# Shaping a nanobody against DOPA 4,5-dioxygenase

The starting design is a 125-residue nanobody that rests its framework and CDR2 against a loop of DOPA 4,5-dioxygenase, while CDR3 reaches over to the target's strands.

Target sequence: MTGFDEIAIQGFHAHVYYDAATLEQARALCEEAARRFPLQMGRMHQKPVGPHPDWSCQLAFAPEVFADLVPWLALHRGGLVVFIHPQTGDELVDHRDRAIWMGAVRPLDLTCLM

Starting nanobody: QVQLVESGGGLVQAGGSLRLSCAASGSTSGISHMGWYRQAPGKQRELVAAISVEGWTFYADSVKGRFTISRGNAKNTVYLQMNSLSVEDTAVYYCAAQVFLTDDDTGYKRIIIYWGQGTQVTVSS

Backbone model:
């Protein structure tokens, strides 16, 4: 399949990456985001989970929040890497082909999505 | 499933006020946020205001200071008080409820948004 077919986006995920040294910075960012925007903050993981190579915390939000949240993250993330992808129902393609990265591109382990 | 019923729209002169209400029913225990979106002809739908179950509020910059979102005593009803209305506020206003599902394996959340049918707000000059 090629072309520009319409694909419904039900929401977005933003994954804030960190490690032991930056955990509290990431917590502050995620908690402030959840106070400012109508999003749901996930667990502050202290190990790689799923396809993510680093520790991470998920922010889940509606498509209409994207234009407000994403610039705010860009301004306030500091040195933290942020991985953003749509939620379309196709987890593999959403992570492999539709990634948006702030700061750096990190190697995802896509085998858990196959 | 969540059902949403909006009311309170209508025609109002510029400078006037309207109060919208929205009641959620059905499987409401998972609702994390309720709020209002609007869509004017030829424009993209935009978030107007939202309130979390914890009481955190969010407003679009274009409505800050003029609109106030609040929750009713029953907590499954939200209100949007719209003051100082202008013609640029003319739109269909949709109530929305955000529900999330947690993947037991990863703890990750998947968002689902339920929409009302919309209520027309028309501001005349």
């Amino acid at each position: 399949m090629t072309g520009f077919d319409e694909i419904a986006i039900q929401g977005f995920h933003a994954h804030v990456y960190y490690d032991a040294a930056t955990l509290e910075q990431a917590r502050a960012l995620c908690e402030e985001a959840a106070r400012r925007f109508p999003l749901q903050m996930g667990r502050m993981h202290q190990k790689p989970v799923g396809p993510h190579p680093d520790w991470s915390c998920q922010l889940a939000f509606a498509p209409e929040v994207f234009a407000d949240l994403v610039p705010w993250l860009a301004l306030h993330r500091g040195g933290l890497v942020v991985f953003i992808h749509p939620q379309t129902g196709d987890e593999l393609v959403d992570h492999r082909d539709r990634a948006i990265w702030m700061g750096a591109v990190r190697p995802l382990d896509l085998t858990c999505l196959m | 499933q969540v059902q949403l019923v909006e009311s309170g729209g209508g025609l109002v002169q510029a400078g006037g006020s309207l109060r919208l209400s929205c009641a959620a029913s059905g499987s409401t225990s998972g609702i994390s946020h309720m709020g209002w979106y609007r869509q004017a002809p030829g424009k993209q739908r935009e978030l107007v205001a939202a309130i979390s179950v914890e009481g955190w509020t969010f407003y679009a910059d274009s409505v800050k200071g003029r609109f106030t979102i609040s929750r009713g005593n029953a907590k499954n009803t939200v209100y949007l008080q719209m003051n100082s209305l202008s013609v640029e506020d003319t739109a269909v206003y949709y109530c929305a409820a955000q529900v999330f599902l947690t993947d037991d394996d990863t703890g990750y959340k998947r968002i689902i948004i339920y929409w009302g049918q919309g209520t027309q707000v028309t501001v005349s000059s």

Numbering is sequential along each chain and follows no antibody scheme. Binder H33, L47, A50 and F58 gather around target P38, and binder R45 forms a salt bridge with target E64. The CDR3 backbone hydrogen-bonds to target H13, H45, Q58 and Q87.

Every structure here is modeled, and every verdict on binding is a prediction from a computed interface score. Each variant is compared with the parent sequence, the best design up to that point.

## The loop around target P38 and its neighbors

What happens when F58E and I111Y are made together? Binder F58 lies against target R36, F37 and P38, while binder I111 touches target F61 and A62 and hydrogen-bonds through its backbone to Q87.

The variant scores far below the parent sequence. It cannot be placed reliably on the target, so no contacts explain the drop or divide the blame.

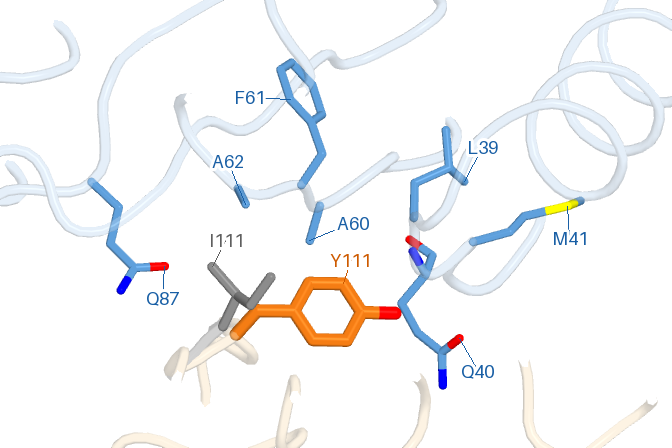
I111Y laid onto the earlier design's pose, with the old side chain gray, the new one orange, and target residues including F61, A62 and Q87 blue. Dashes in these pictures mark polar contacts in a single prediction; only those that persist from model to model count as bonds in the text.

How does F58Y fare alongside R110K? The first adds a hydroxyl to the ring beside target R36, F37 and P38, and the second replaces an arginine touching target Q87.

The pair is predicted to be neutral and is not kept. Y58 loses target R36, holds F37 and P38, and hydrogen-bonds to D68. K110 keeps target Q87 and adds a salt bridge to E91. The new polar bonds may only repay the cost of displacing water.

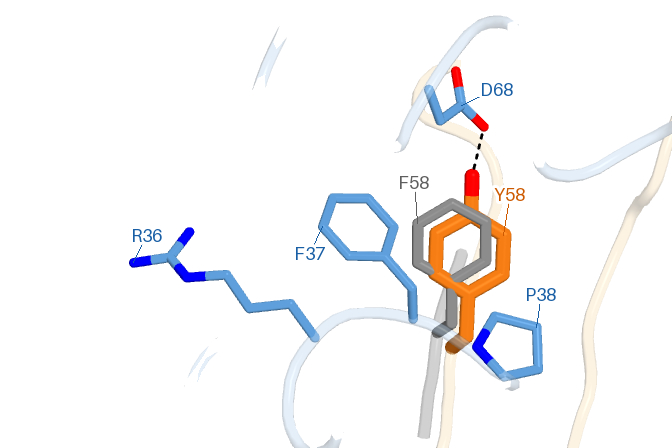
F58Y beside target R36, F37, P38 and D68.

What do H33A and I111H do? In the parent sequence, H33 meets target P38 and L39, and I111 meets target F61, A62 and Q87.

This variant comes out far behind in the prediction, with no dependable pose. Either removing a ring or making position 111 more polar could be responsible.

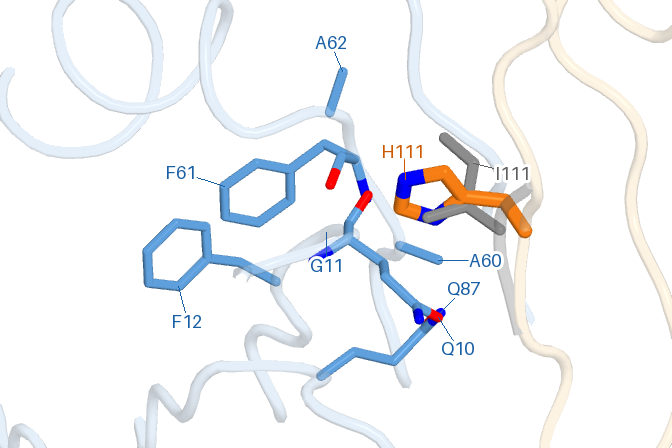
I111H laid onto the earlier design's pose, near target A60, F61, A62 and Q87.

What if the rings change, through H33Y and F100H? Binder H33 sits against target P38 and L39, and binder F100 against target Q40.

The score is about level, and the parent sequence stays. The nanobody adopts a different pose, where Y33 touches target F37 and P38 and hydrogen-bonds to the backbone of R35, R36 and F37. H100 finds no lasting partner, so gains and losses may cancel.

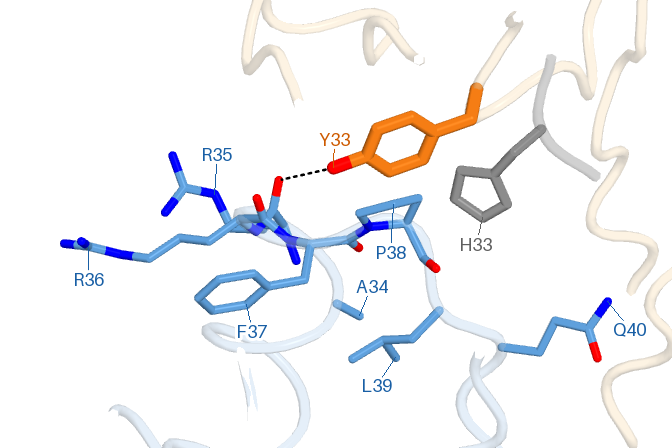
H33Y with the target stretch from A34 to Q40.

What comes of Q98L? This CDR3 glutamine only grazes target P38 and A62.

The substitution is predicted to be strongly beneficial and enters the parent sequence. L98 itself merely brushes target P38, but binder F100 now reaches target L39, and binder Y108 reaches target H45. Leucine may act indirectly, settling CDR3 beside a nonpolar patch better than a polar amide does.

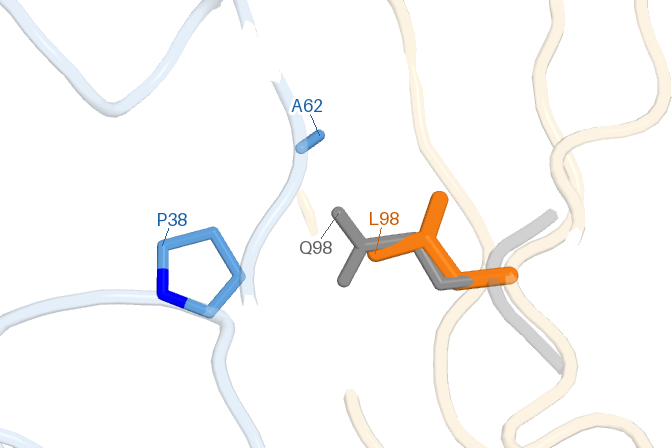
Q98L near target P38 and A62.

## CDR3 along the strands, CDR2 beside the loop

What does reversing a charge with K109D do? Binder K109 lies along target Q40 and hydrogen-bonds to it, while its backbone bonds to target H13 and Q58.

The variant is far inferior by the score. Of those contacts, D109 retains only the backbone bond to target H13, and binder F100 and Y108 lose contacts too. A short, charged side chain probably cannot replace lysine's long hydrocarbon stem.

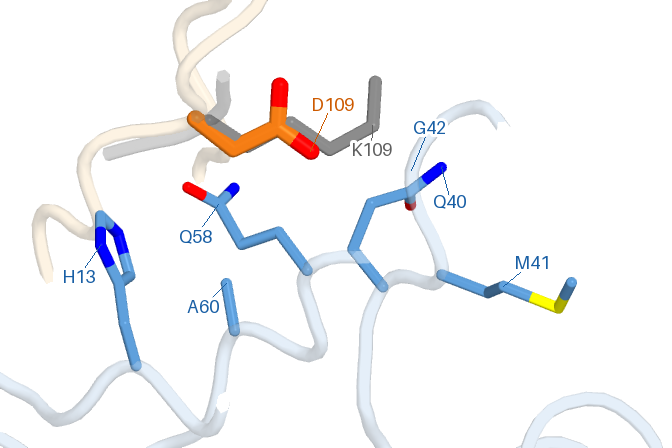
K109D among target H13, Q40, Q58 and A60.

How does F58L compare? It puts an aliphatic side chain in place of the ring covering target R36, F37 and P38.

It scores below the parent sequence. The pose is different, with L58 touching target E64 instead. This suggests that hydrophobicity alone is not enough and that a flat ring helps seat the target loop.

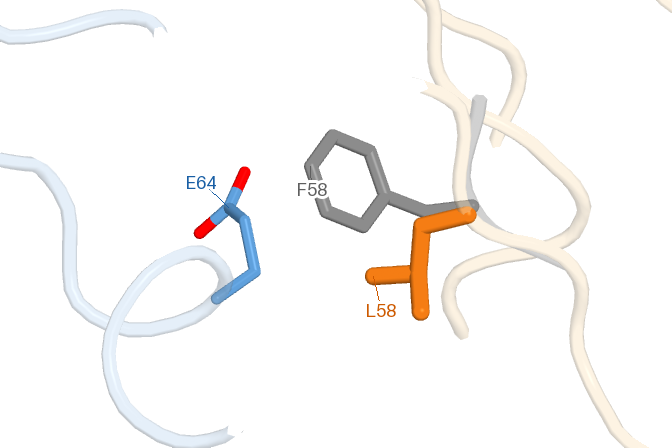
F58L near target E64, with the old binder laid onto the new pose.

What follows from T106Q with R110L? Binder T106 touches target V49 and bonds through its backbone to target H45, while binder R110 leans on target Q87.

Together they are predicted to be strongly deleterious. Q106 and L110 still touch target V49 and Q87, respectively, but the H45 bond is gone, and binder Y108 lets go of target H45 and V49. This stretch of CDR3 seems to loosen, though neither substitution is tested alone.

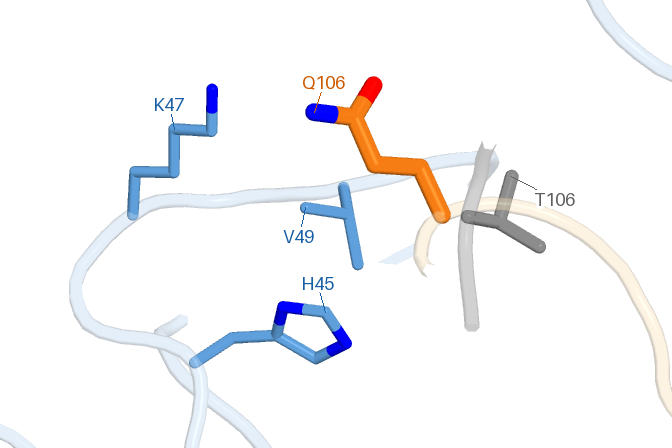
T106Q beside target H45, K47 and V49.

What is the effect of K109I? It replaces the lysine that contacts target Q40 and makes backbone bonds to H13 and Q58.

The variant comes out ahead in the prediction and becomes the parent sequence. I109 keeps those backbone bonds, adds one to target Q87, and nestles against Q40, Q58 and A60. Binder G107 also gains a backbone bond to target Q58. Isoleucine branches close to the backbone and favors an extended chain, which may suit these strands.

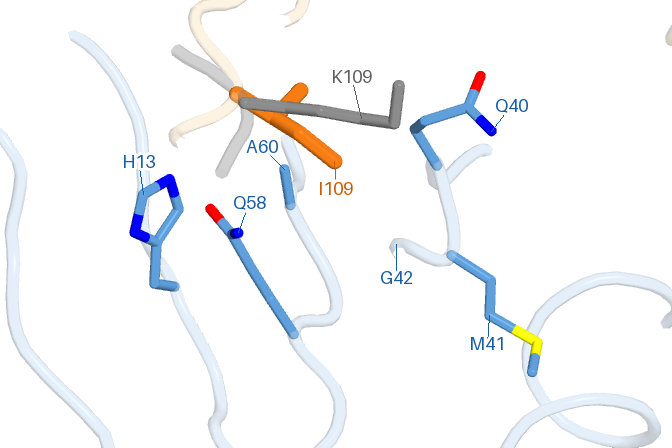
K109I among target H13, Q40, Q58 and A60.

How do I109L and I111F fare together? Binder I109 rests on target Q40, Q58 and A60, with backbone bonds to H13, Q58 and Q87. Binder I111 touches target F61 and A62.

The pair scores far below the parent sequence. L109 loses target Q40, A60 and the Q87 bond, while F111 spreads onto target Q10, G11 and A60 and takes up a backbone bond to Q87. The larger ring may crowd its neighbor, so a wider footprint need not mean a better fit.

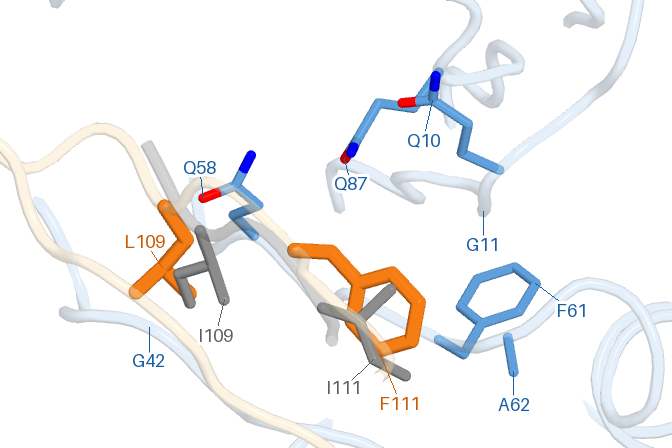
I109L and I111F with target Q10, G11, G42, Q58, F61, A62 and Q87.

What about G107Y combined with Y108D? Binder G107 offers only a backbone bond to target Q58, while binder Y108 touches target H13 and E91 and hydrogen-bonds to Q87.

This variant is superior by the score, and both substitutions are carried forward. Y107 keeps the backbone bond and lays its ring against target R43 and H45. D108 sits near the like charge of target E91, normally an unfavorable arrangement. The new ring contacts may outweigh that cost, but the separate effects are unknown.

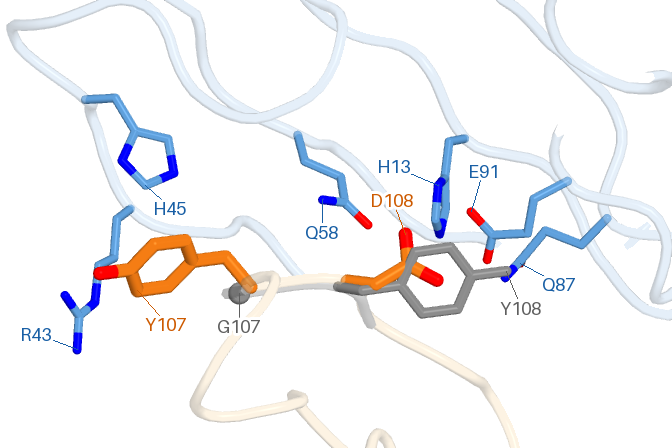
G107Y and Y108D with target H13, R43, H45, Q58, Q87 and E91.

## The rings facing target R35 to Q40

What happens with the smaller side chains of W56S and F100L? Binder W56 lies against target R35, and binder F100 spans target L39, Q40 and A60.

The prediction puts this variant far behind. S56 has no stable contact, L100 keeps only target Q40, and in the shifted pose binder Y107 leaves target R43 and H45. One or both of the replaced rings probably help hold the nanobody's orientation.

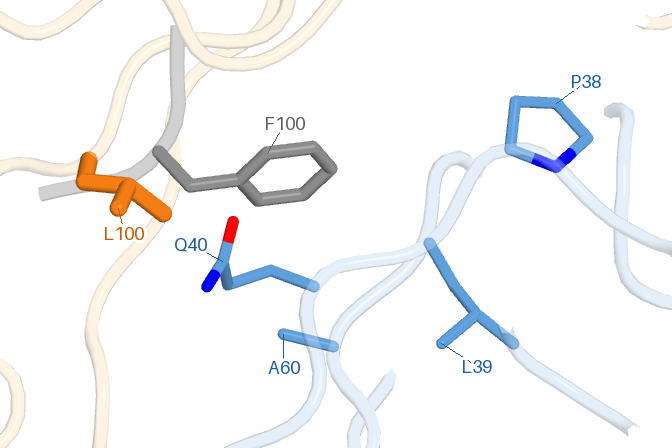
F100L beside target P38, L39, Q40 and A60.

How does F58L behave when paired with I113L? Binder F58 now contacts target F37, P38 and D68, while binder I113 just skims target A62.

The combination is predicted to be strongly deleterious. L58 again moves to target E64, and L113 makes no consistent contact. As the pose shifts, binder L47 and A50 lose target P38, which fits the idea that a ring at binder position 58 positions this face.

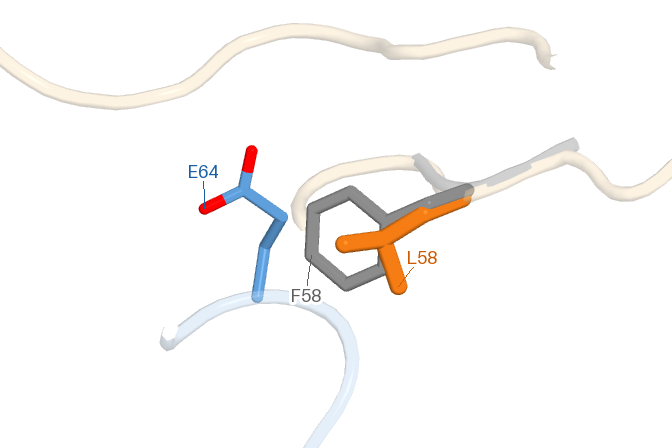
F58L and target E64, with the old binder superimposed on the new pose.

What do F58R and F100Y bring? The first phenylalanine touches target F37, P38 and D68, and the second touches target L39, Q40 and A60.

By the score, the result is far inferior. R58 forms a salt bridge with target D68, and Y100 hydrogen-bonds to the backbone of target P38 and A62. Yet the pose shifts, and binder L47 and A50 come off target P38. The added bonds apparently cannot make up for the disturbed fit.

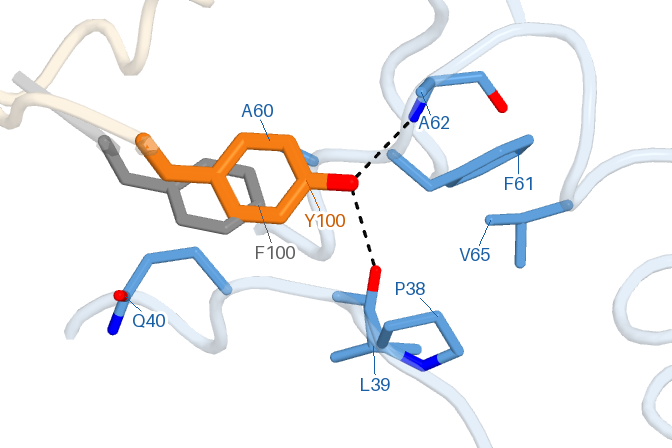
F100Y among target P38, L39, Q40, A60, F61 and A62.

## The surface around target Q58, A60 and A62

Where do the polar replacements F100H and I109Q lead? Both original residues touch target Q40 and A60, with F100 also reaching target L39 and I109 reaching target Q58.

The variant scores far below the parent sequence. In a shifted pose, H100 touches only target Q40, and Q109 keeps just its backbone bonds to target H13 and Q58. Losing nonpolar cover over target A60 is a plausible cause.

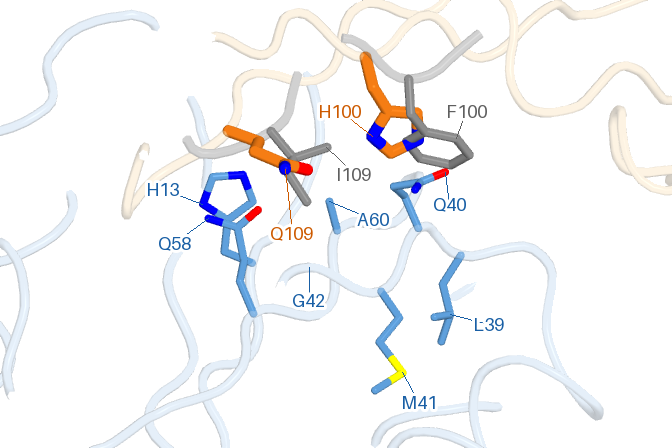
F100H and I109Q with target H13, L39, Q40, Q58 and A60.

What does I111Y do on its own? In this parent sequence, the isoleucine rests against target A62.

It is predicted to be strongly deleterious, and the model settles on no trustworthy pose. Every variant with a ring here fares badly, which hints at limited room, although there are no contacts to confirm it for tyrosine.

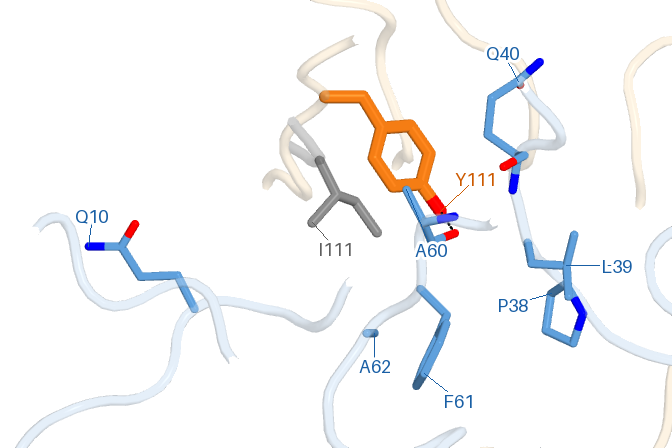
I111Y near target Q10, A60, F61 and A62.

How does the isomer swap I109L fare alone? Binder I109 touches target Q40, Q58 and A60 and bonds through its backbone to H13, Q58 and Q87.

Leucine comes out far behind in the prediction. Its side chain meets the same residues, and only the backbone bond to target Q87 disappears. So small a change hardly explains the size of the drop, though the position of the branch may matter for backbone shape.

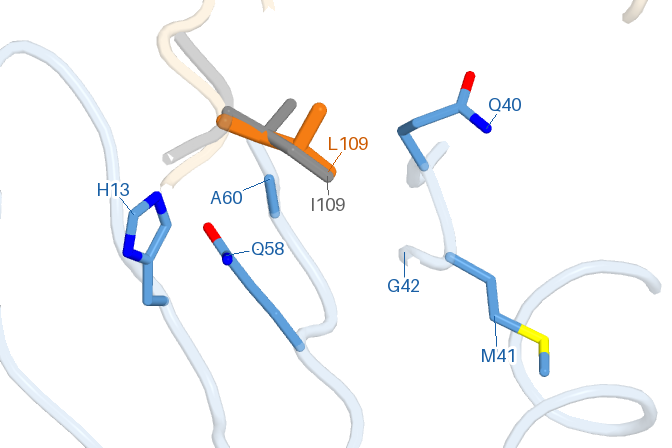
I109L among target H13, Q40, Q58 and A60.

What does I109Q do by itself? It puts an amide where isoleucine meets target Q40, Q58 and A60.

The variant is far inferior by the score. Q109 keeps target Q40 and the backbone bonds to H13 and Q87, but loses Q58 and A60. A flexible, polar side chain seems a poor substitute for isoleucine's compact shape.

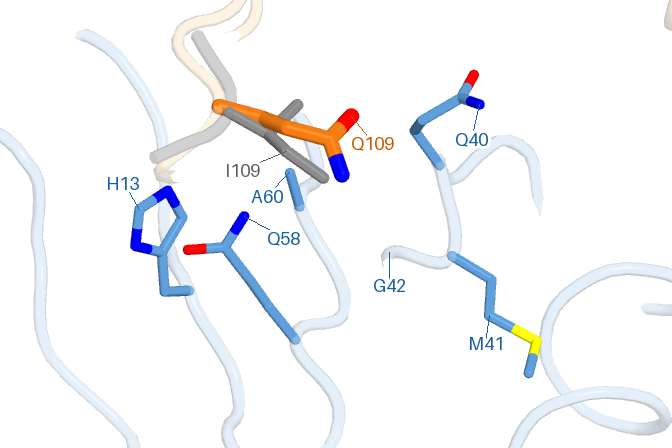
I109Q among target H13, Q40, Q58 and A60.

## The whole interface

The best design carries Q98L, G107Y, Y108D and K109I. It scores far above the start, and its interface is predicted with confidence.

Final nanobody: QVQLVESGGGLVQAGGSLRLSCAASGSTSGISHMGWYRQAPGKQRELVAAISVEGWTFYADSVKGRFTISRGNAKNTVYLQMNSLSVEDTAVYYCAALVFLTDDDTYDIRIIIYWGQGTQVTVSS

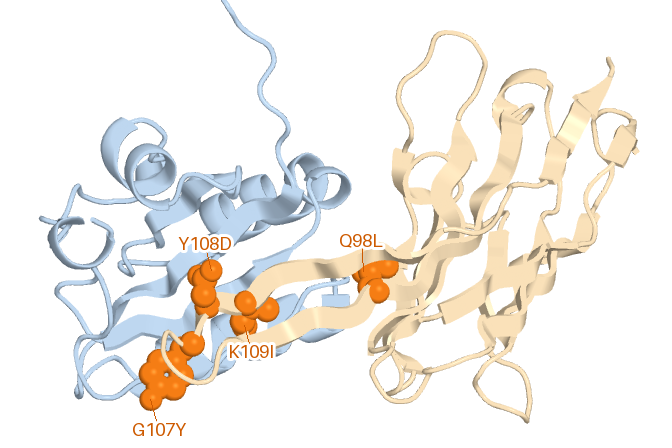
The final complex, with the target pale blue, the binder pale orange, and side chains that differ from the start as orange spheres.

Around target P38, the predictions favor a nonpolar cradle that includes binder L47, A50 and an aromatic ring at position 58, with leucine nearby at 98. They also favor keeping binder W56 against target R35 and binder F100 across target L39, Q40 and A60, although the evidence for these comes from paired substitutions.

Along the strands, they favor isoleucine at binder position 109, with backbone bonds to target H13, Q58 and Q87, and isoleucine at 111 beside target A62. Binder Y107, lying against target R43 and H45, is favored together with D108.

In the binder, the predictions argue against nonaromatic residues at 58, rings at 111, and aspartate, glutamine or even leucine at 109. Extra hydrogen bonds or salt bridges are not expected to help if they come at the cost of the fit around target P38.